Designing an antibody Fv against a helix-turn-helix transcriptional regulator

The binder covered a mostly helical surface of its target, a helix-turn-helix transcriptional regulator from Hyphomicrobiales. There, exposed leucine and alanine side chains lay beside a short glycine-containing loop, with arginines and acidic residues around them.

Target sequence: MDIRQVIGANARALRLARGLTQAQVATRLGVDRAHVSALEQGQRNPTAISLAQIAAALEATVSDLVDEQSEHTIATRTTVPSSDSEK

Starting binder: VH: QVQLVQSGAEVKKPGASVKVSCKGSGYTFTDYFLHWVRQAPGQRLEWIGEILPKINATKYNQKFKGRVTLTVDISASTAYMELSSLRSEDTAVYYCARTLQDSPGGDVFIWGQGTLVTVSS VL: DVVMTQSPLSLPVTPGEPASISCRSSQSLLYSDGITALNWYLQKPGQSPQLLIYGGSNRASGVPDRFSGSGSGTDFTLKISRVEAEDVGVYYCMQTYQFPYTFGQGTKVEIK

Predicted structure:
């Protein structure tokens, strides 16, 4: 699986579980909401420093973001379009 | 509606292990962090750790370094906290807690009923 | 670790009168998105904790409006405008800003 897809799916799962909107995560990161949406869709390739910042915004670890063996849902997460209507 | 039902009280000897279960119902089990907190007699509440079942993400209070393991059985909608190498100071009520269903951001808890674990020689 | 300090630790009250509980954190609990990571719980005798206030000032569903939370970054207050007999128990503040999550010592509210 593309690591960008893994990071995107895990970031989305963490965001929703923390009860955060994409706009709130964007504010924490100092980016616009579209950046967070693209990240969650696997359309961004964050640097190591950016991964640490993303993990902090989600109250998680870099390990949580890059774990390729999420038992649940790797295949199902790759088809979900981003939207503020989700939060 | 949302319910967290924990396993019954346990009596253990020092050096043993205990595994407390927490069954969640009334919600999508995998979508929410589940936390563990304990309260020893006369002591403040103490956070043990968290798990997000969907991605198996865990975080532990370093105070319990290497003695606590959080797991889930998704098919049973049940989380487990295992604490090993028990000491008398581990005597406490152990709670599982879930984040609030429509949380406005941040971890806000709905608590299970608690499980008394007594460690006595 | 973030240290949470409550005062008073014991608060005998007369029903119908106000009560005020202070909680201080050793560092700011305010996220840049405006979320304050401070919650208040009540543990009634023989029960598990129940949520009263989240985000510093928001009442949880079903919590009477005699309870209110306020505060800034490090100093937080829970107020009960008129204490009722059912309000007895131990009140805890909790921070969820930084791992490990930590609680105050508790404030035992009891009827005089």
């Amino acid at each position: 699986m593309d690591i960008r897809q893994v990071i995107g799916a895990n970031a989305r799962a963490l965001r929703l579980a923390r009860g955060l909107t994409q706009a709130q995560v964007a504010t924490r990161l100092g980016v616009d909401r579209a950046h967070v949406s693209a990240l969650e869709q696997g359309q961004r390739n964050p640097t190591a420093i950016s991964l640490a910042q993303i993990a902090a915004a989600l109250e998680a670890t870099v390990s949580d973001l890059v774990d390729e063996q999420s038992e649940h849902t790797i295949a199902t997460r790759t088809t979900v379009p981003s939207s503020d209507s989700e939060k | 509606q949302v319910q967290l039902v924990q396993s019954g009280a346990e009596v253990k000897k020092p050096g043993a292990s205990v595994k407390v279960s927490c069954k969640g119902s009334g919600y999508t089990f995998t979508d929410y962090f589940l936390h563990w907190v304990r309260q020893a007699p006369g002591q403040r509440l103490e956070w043990i750790g968290e798990i997000l079942p969907k991605i198996n993400a865990t975080k532990y209070n370093q105070k319990f370094k290497g003695r606590v393991t959080l797991t889930v059985d998704i098919s049973a909608s049940t989380a487990y906290m295992e604490l090993s190498s028990l000491r008398s100071e581990d005597t406490a009520v152990y709670y599982c807690a879930r984040t609030l269903q429509d949380s406005p951001g941040g971890d806000v808890f709905i608590w299970g009923q608690g499980t008394l674990v007594t460690v006595s020689s | 670790d973030v240290v949470m300090t409550q005062s008073p630790l014991s608060l005998p009250v007369t029903p119908g009168e106000p009560a005020s509980i202070s909680c201080r954190s050793s560092q700011s609990l305010l996220y840049s998105d405006g979320i304050t990571a401070l919650n208040w719980y009540l543990q009634k005798p023989g029960q598990s904790p129940q949520l009263l206030i989240y985000g510093g000032s928001n009442r949880a569903s079903g919590v009477p409006d005699r309870f209110s939370g306020s505060g800034s970054g490090t100093d937080f207050t829970l107020k009960i405008s008129r204490v009722e007999a059912e309000d007895v128990g131990v009140y805890y503040c909790m921070q969820t800003y930084q791992f490990p999550y930590t609680f105050g010592q508790g404030t035992k509210v009891e009827i005089k």

All structures and outcomes described here were predicted by a structural model, and none was verified by experiment. Binder residues carry the prefix H: or L: for the heavy or light chain, target residues have no prefix, and numbering is sequential along each chain.

At the start, H:F33, H:L52 and H:I55 together covered N10, L14, A17 and R18, and H:A57 rested on D64. H:E50 and H:D107 formed salt bridges with R18, while the backbone of the CDR-H3 loop hydrogen-bonded to that of R18 and G19. The light chain met Q24, T27, R28 and E59.

1. The first round changed K to R at position H:54, S to R at position H:103 and S to W at position L:32. H:K54 had grazed A13, S70 and E71, H:S103 had grazed G19, and L:S32 had brushed T27 and R28. When these changes were applied, predicted binding went down sharply, and the starting design remained the template, the best design so far and the basis for the next round. The variant could not be placed reliably on the target. Larger side chains may have crowded the interface, but no single change could be blamed.

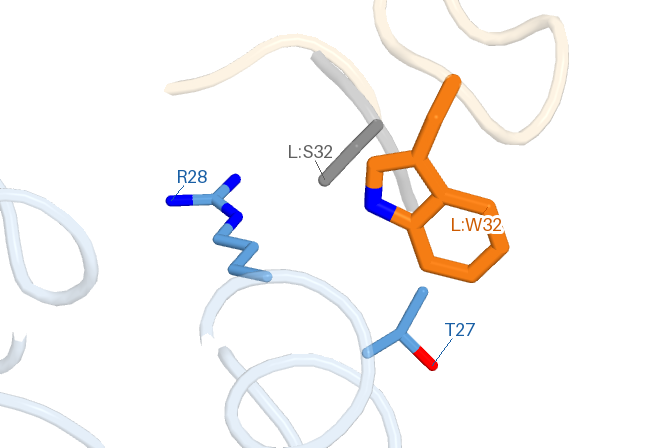
S to W at position L:32 near T27 and R28, overlaid on the earlier pose, with the old side chain gray, the new one orange and target residues blue. Here and below, any dashes link polar atoms that lie close in one sampled model; the discussion ignores those that don't recur across predictions.

2. This round changed P to G at position H:104, in CDR-H3, where the proline had made only glancing contact with G19 and Q24. Once glycine was introduced, modelled binding improved, and the variant became the template. The backbone at H:104 now hydrogen-bonded to Q24. Glycine is flexible and has the backbone NH that proline lacks, which probably helped this version of the loop reach the target.

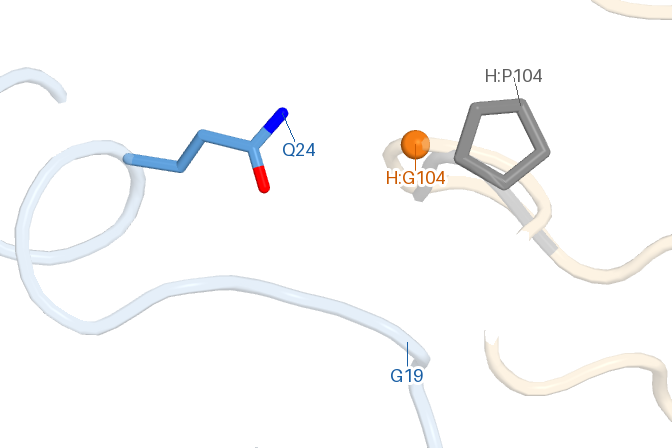
P to G at position H:104, with G19 and Q24.

3. Next came S to D at position H:103, whose serine lay just within reach of R18. Given this change, predicted binding dropped steeply, and the serine was kept. No dependable pose emerged. An acid near an arginine can look attractive, but aspartate may have distorted the loop or added an unwelcome charge near H:D102 and H:D107.

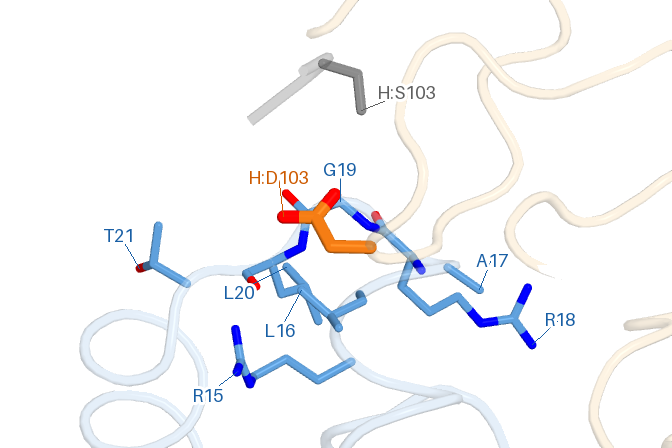
S to D at position H:103, overlaid on the earlier pose beside target residues R15 to T21.

4. This round combined T to K at position H:58, Q to N at position H:101 and D to T at position H:102. H:T58 had skimmed D64, H:Q101 had lain against L16 and hydrogen-bonded to its backbone, and H:D102 had lacked a steady partner. The prediction was that the set strengthened binding, and all three entered the template. The new contacts were faint: H:K58 with D64, H:N101 with L16 and G19, and H:T102 with G19. They did not explain the gain, although a positive charge near D64 may have contributed.

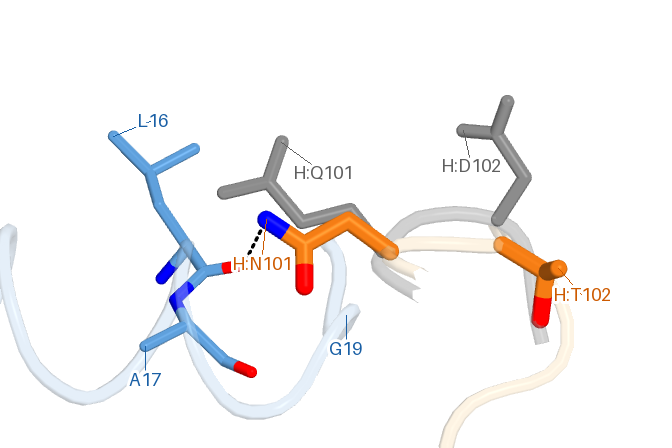
Q to N at position H:101 and D to T at position H:102, with L16, A17 and G19.

5. The changes were I to N at position H:55, S to W at position L:32 and D to T at position L:33. H:I55 had covered N10 and L14, and L:S32 had brushed T27 and R28. L:D33 had sat against Q24, T27 and R28, forming a salt bridge with the arginine. The computed result: binding far down against the template, which stood. The variant had no trustworthy pose. Losing either the hydrophobic contact or the salt bridge could have been costly, as could adding the bulky tryptophan.

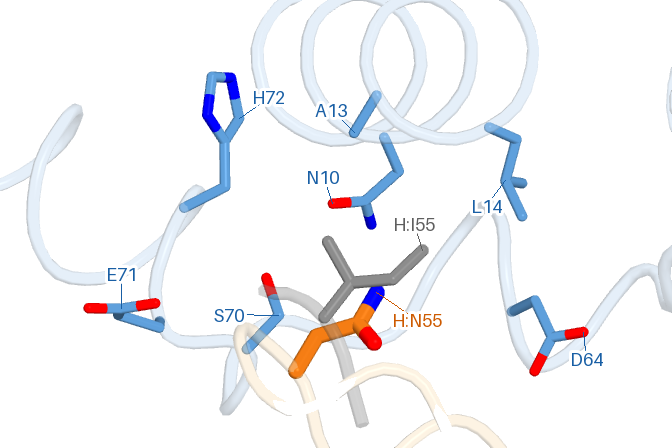
I to N at position H:55, overlaid on the earlier pose near N10, A13, L14 and S70.

6. This round changed D to Q at position H:107. The aspartate had formed a salt bridge with R18 but also lay close to the like-charged E59. With glutamine, the binder was predicted to hold the target more tightly, and the change was carried forward. H:Q107 rested against R18 and hydrogen-bonded to its side chain and backbone, while L:Y101 lost its hydrogen bond to E59. A neutral amide probably relieved the repulsion from E59 while still offering R18 a polar partner.

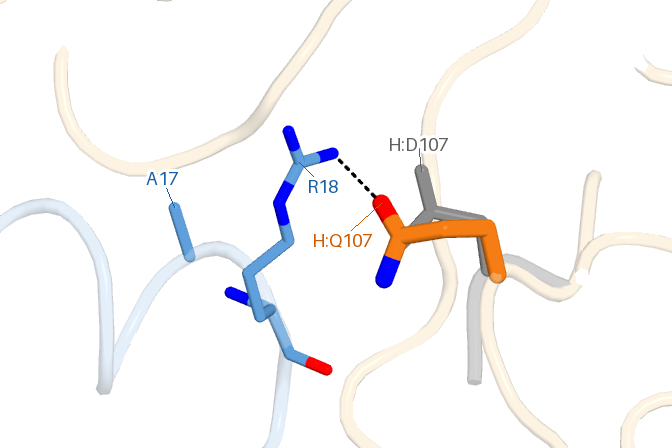
D to Q at position H:107, with A17 and R18 and the old binder overlaid on the new pose.

7. The next change was D to E at position H:31, a CDR-H1 residue that had only brushed A17. When it was applied, expected binding stayed flat, and the template was retained. Glutamate touched A17 just as lightly, suggesting that a longer side chain of the same charge found nothing new at this edge.

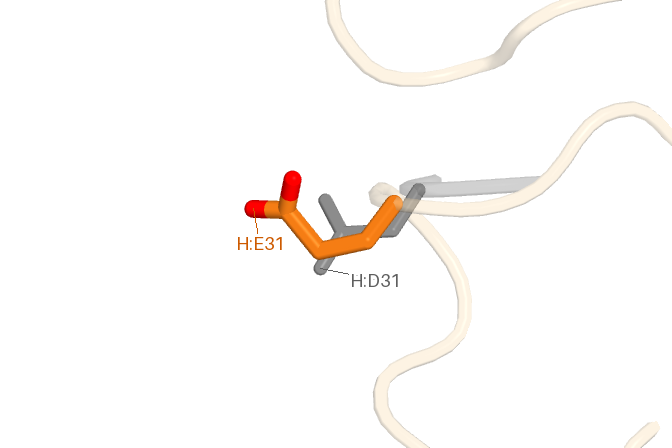
D to E at position H:31, with no target residue close enough to be drawn.

8. This round changed Y to L at position L:31, in CDR-L1. The tyrosine had leaned on R28 and E59 and hydrogen-bonded to the latter. With leucine introduced, modelled binding stayed about the same, and the template kept its tyrosine. Leucine scarcely reached either residue, but the backbone of H:S103 gained a hydrogen bond to Q24. That may have offset the loss, or the tyrosine's contacts may have been worth little.

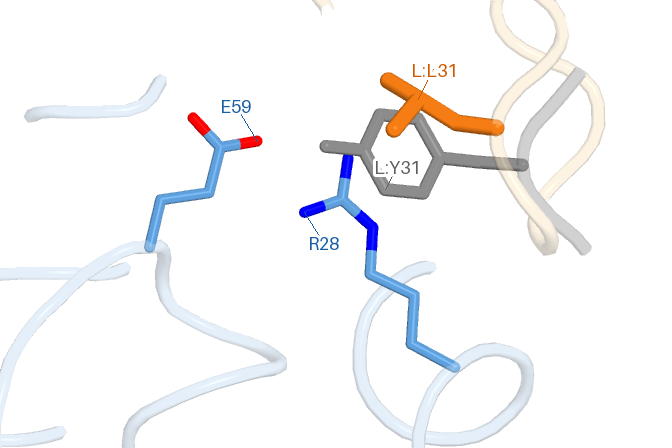
Y to L at position L:31, with R28 and E59.

9. Three CDR-H3 changes came together: S to D at position H:103, V to I at position H:108 and F to E at position H:109. The serine had grazed G19, and the others had no lasting target contact. Given this set, predicted binding fell heavily, and none was adopted. No reliable pose was found. H:D103 was the likeliest cause, since it had produced a similar result alone in round 3.

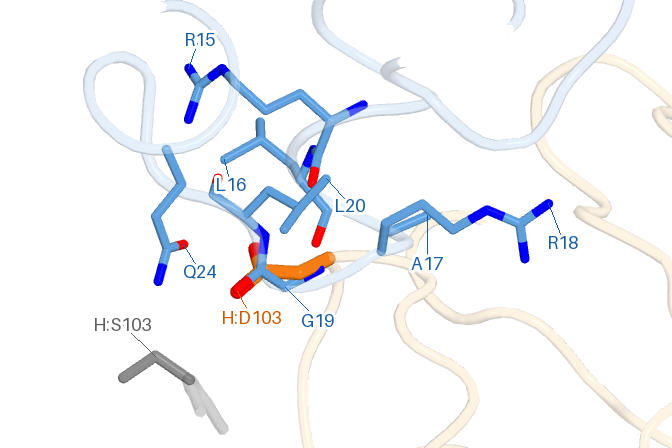
S to D at position H:103, overlaid on the earlier pose near R18, G19, L20 and Q24.

10. This round changed L to F at position H:52, where the CDR-H2 leucine had covered L14 and A17. The prediction was that phenylalanine left binding essentially unchanged, so leucine stayed. The ring kept those contacts and reached A13 as the pose shifted. This nonpolar patch apparently accepted a larger hydrophobic side chain without rewarding it.

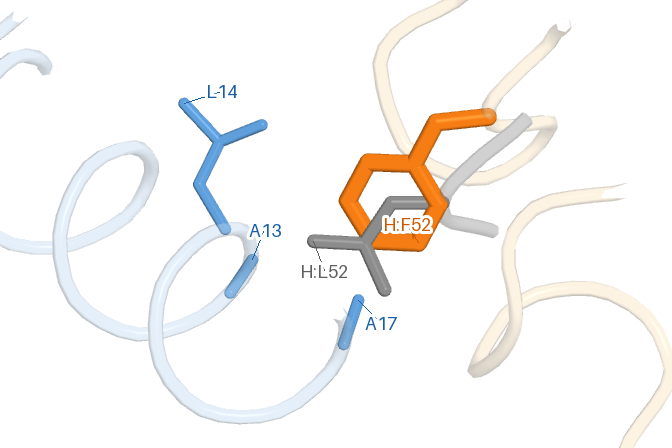
L to F at position H:52, with A13, L14 and A17.

11. Here G to P at position H:104 restored the original residue, at a point when the glycine only skimmed Q24. The computed result: binding flat against the template, which kept glycine. Proline made no steady contact, but H:N101 gained a hydrogen bond to the L16 backbone and settled against G19. The advantage of glycine in round 2 thus seemed to depend on the surrounding loop, which had since changed.

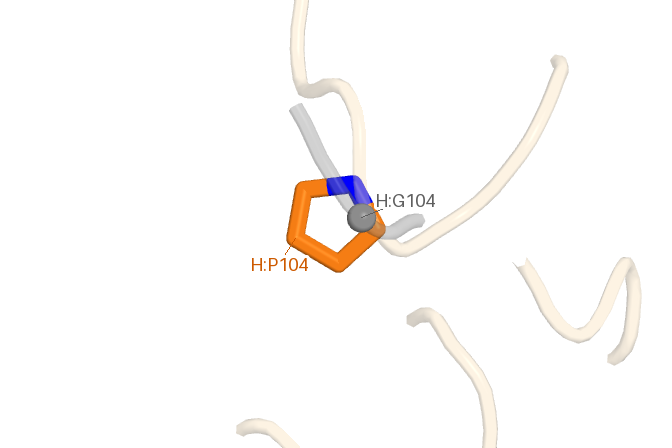
G to P at position H:104, with no target residue near enough to appear.

12. This round combined T to S at position H:99, L to N at position H:100 and F to E at position H:109. Only the threonine had touched the target, lightly, at A17. The variant was predicted to bind more tightly and became the template. H:S99 and H:E109 made no steady contact, and H:N100 merely brushed A17. Elsewhere, H:N101 settled onto A17 and H:G104 formed a backbone-to-backbone hydrogen bond with G19, while H:F33 left L14 and H:Q107 lost its hydrogen bonds to R18. The changes probably acted by reshaping CDR-H3, though their shares could not be separated.

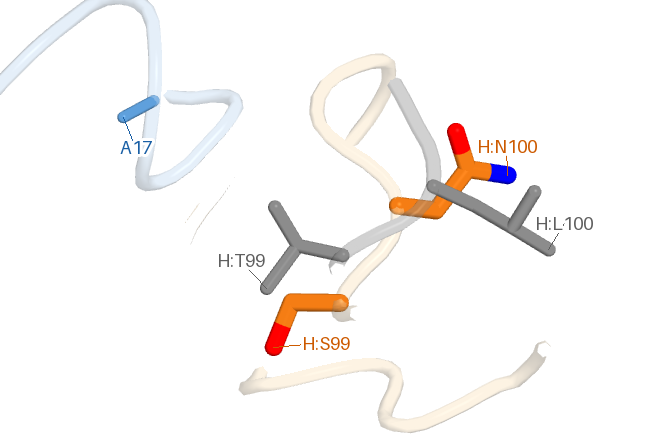
T to S at position H:99 and L to N at position H:100, with A17.

13. Next came D to Q at position L:33, where the aspartate still lay against Q24, T27 and R28 and paired with the arginine's charge. When this was applied, predicted binding went down sharply, and the aspartate stayed. The pose shifted, and glutamine retained only the contact with T27. The same substitution had been favored at H:107, but there the acid faced repulsion from E59, and R18 also had H:E50. Here it probably removed a salt bridge that anchored the light chain.

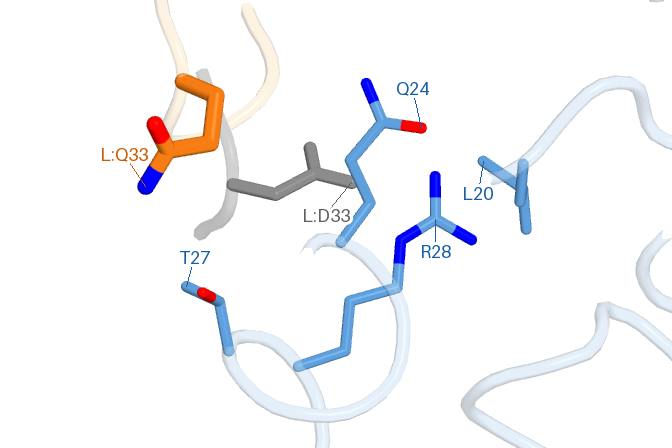
D to Q at position L:33, with L20, Q24, T27 and R28.

14. This round changed F to Y at position H:33, whose ring had rested on A17 and R18. Once the hydroxyl was introduced, modelled binding weakened, and phenylalanine was kept. Tyrosine held the same contacts, while H:K59 gained contact with T61 and L:Y101 hydrogen-bonded to R18. The contacts did not account for the loss, though partly burying a polar hydroxyl may have carried a cost.

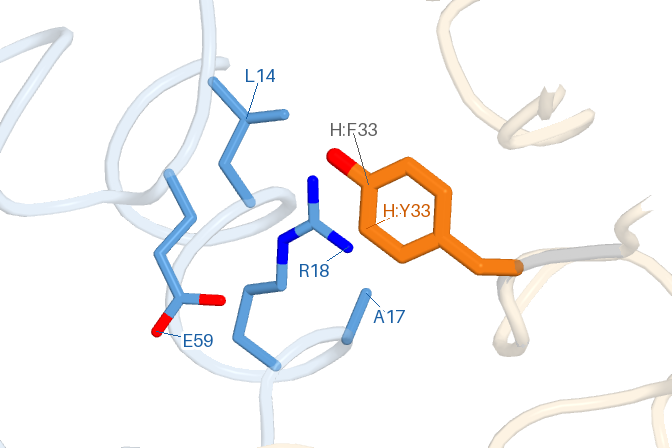
F to Y at position H:33, with L14, A17, R18 and E59 and the old binder overlaid on the new pose.

15. The changes were D to W at position H:31, F to Q at position H:33 and N to Y at position H:101. H:D31 had grazed A17, H:N101 had rested on it, and H:F33 had covered A17 and R18. Given these changes, expected binding dropped far below that of the template, which stood. In a shifted pose, H:W31 had no steady partner, and H:Q33 lay on A17 and hydrogen-bonded to its backbone. H:Y101 spanned A17 to G19 and hydrogen-bonded to R18, while H:K59 met T61 and formed a salt bridge with D64. These additions may not have made up for the lost phenyl ring, but the cause was not isolated.

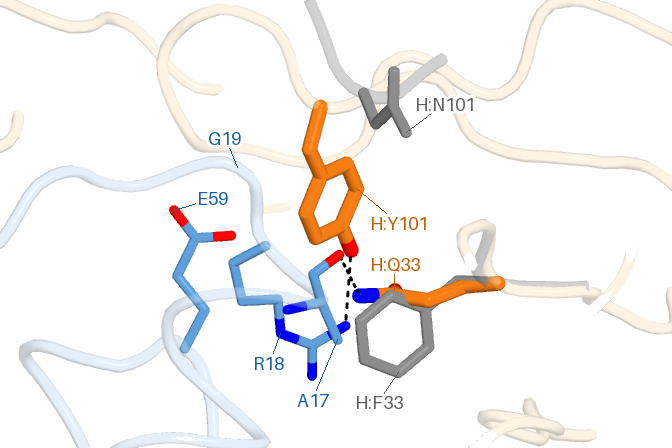
N to Y at position H:101 and F to Q at position H:33, with A17, R18, G19 and E59 and the old binder overlaid on the new pose.

16. This round changed F to L at position H:33, S to Y at position L:32 and D to G at position L:33. The phenylalanine had covered A17 and R18, the serine had brushed T27 and R28, and the aspartate had held the R28 salt bridge. The prediction was that the set greatly weakened binding, so it was discarded. The binder took a different pose, with H:L33 on R18, L:Y32 on Q53 and the backbone of L:G33 hydrogen-bonded to that of R28. Removing the ring and the acid together probably undermined the original fit.

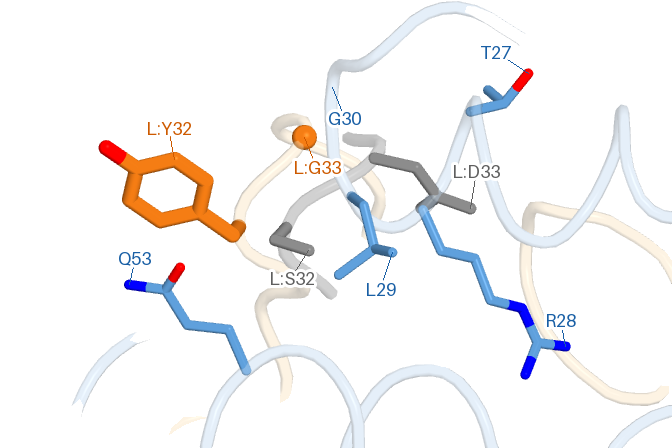
D to G at position L:33 and S to Y at position L:32, with T27, R28 and Q53 and the old binder overlaid on the new pose.

17. This round combined L to V at position H:52, S to Y at position H:103 and D to N at position L:33. The leucine had covered L14 and A17, the serine had skimmed R18 and G19, and the aspartate had paired with R28 beside Q24 and T27. The computed result: binding far down against the template, which was retained. No credible pose emerged. Asparagine has the shape of aspartate without its charge, so the salt bridge was again a suspect, alongside added bulk at H:103 and shorter reach at H:52.

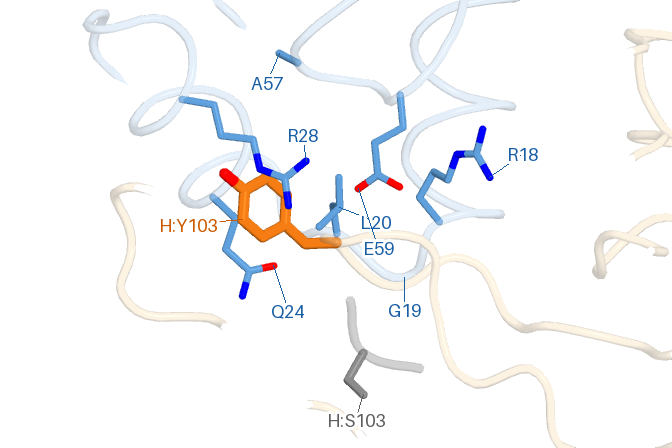
S to Y at position H:103, overlaid on the earlier pose near R18, G19, L20 and Q24.

The best design was the template from round 12, predicted to bind far better than the start. It carried H:K58, H:S99, H:N100, H:N101, H:T102, H:G104, H:Q107 and H:E109, with the light chain unchanged, and its interface was modelled with confidence.

Final binder: VH: QVQLVQSGAEVKKPGASVKVSCKGSGYTFTDYFLHWVRQAPGQRLEWIGEILPKINAKKYNQKFKGRVTLTVDISASTAYMELSSLRSEDTAVYYCARSNNTSGGGQVEIWGQGTLVTVSS VL: DVVMTQSPLSLPVTPGEPASISCRSSQSLLYSDGITALNWYLQKPGQSPQLLIYGGSNRASGVPDRFSGSGSGTDFTLKISRVEAEDVGVYYCMQTYQFPYTFGQGTKVEIK

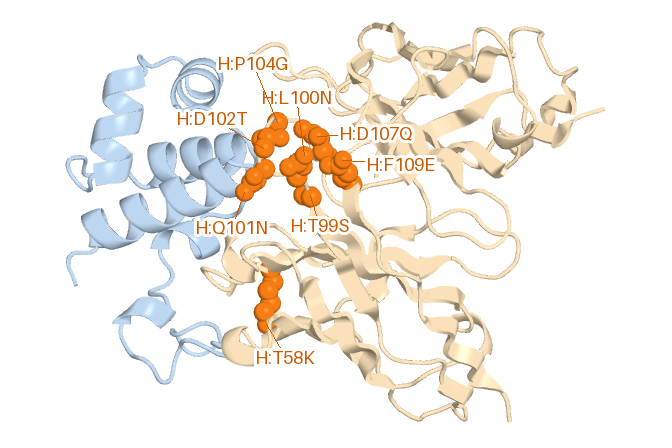
The whole final complex, with the target pale blue, the binder pale orange and the side chains that differ from the start as orange spheres.

The predictions favored hydrophobic cover over the helix bearing N10, L14, A17 and R18, supplied by phenylalanine at H:33, leucine or phenylalanine at H:52 and isoleucine at H:55. They also favored acids facing the arginines: L:D33 at R28, and H:E50, which was never varied, at R18. CDR-H3 did best with neutral glutamine at H:107, small serine at H:103 and a shape that brought H:N101 onto A17 and the H:G104 backbone to G19. H:A57 on D64, the framework residue H:I74 on R77 and L:Y31 on R28 and E59 completed the interface, although leucine served about as well at L:31.

The predictions argued against removing the charge at L:33, replacing H:F33 even with tyrosine, and placing aspartate at H:103 or close to E59. Bulky residues at H:103 or L:32 and a polar one at H:55 also looked risky, though they were tried only alongside other changes.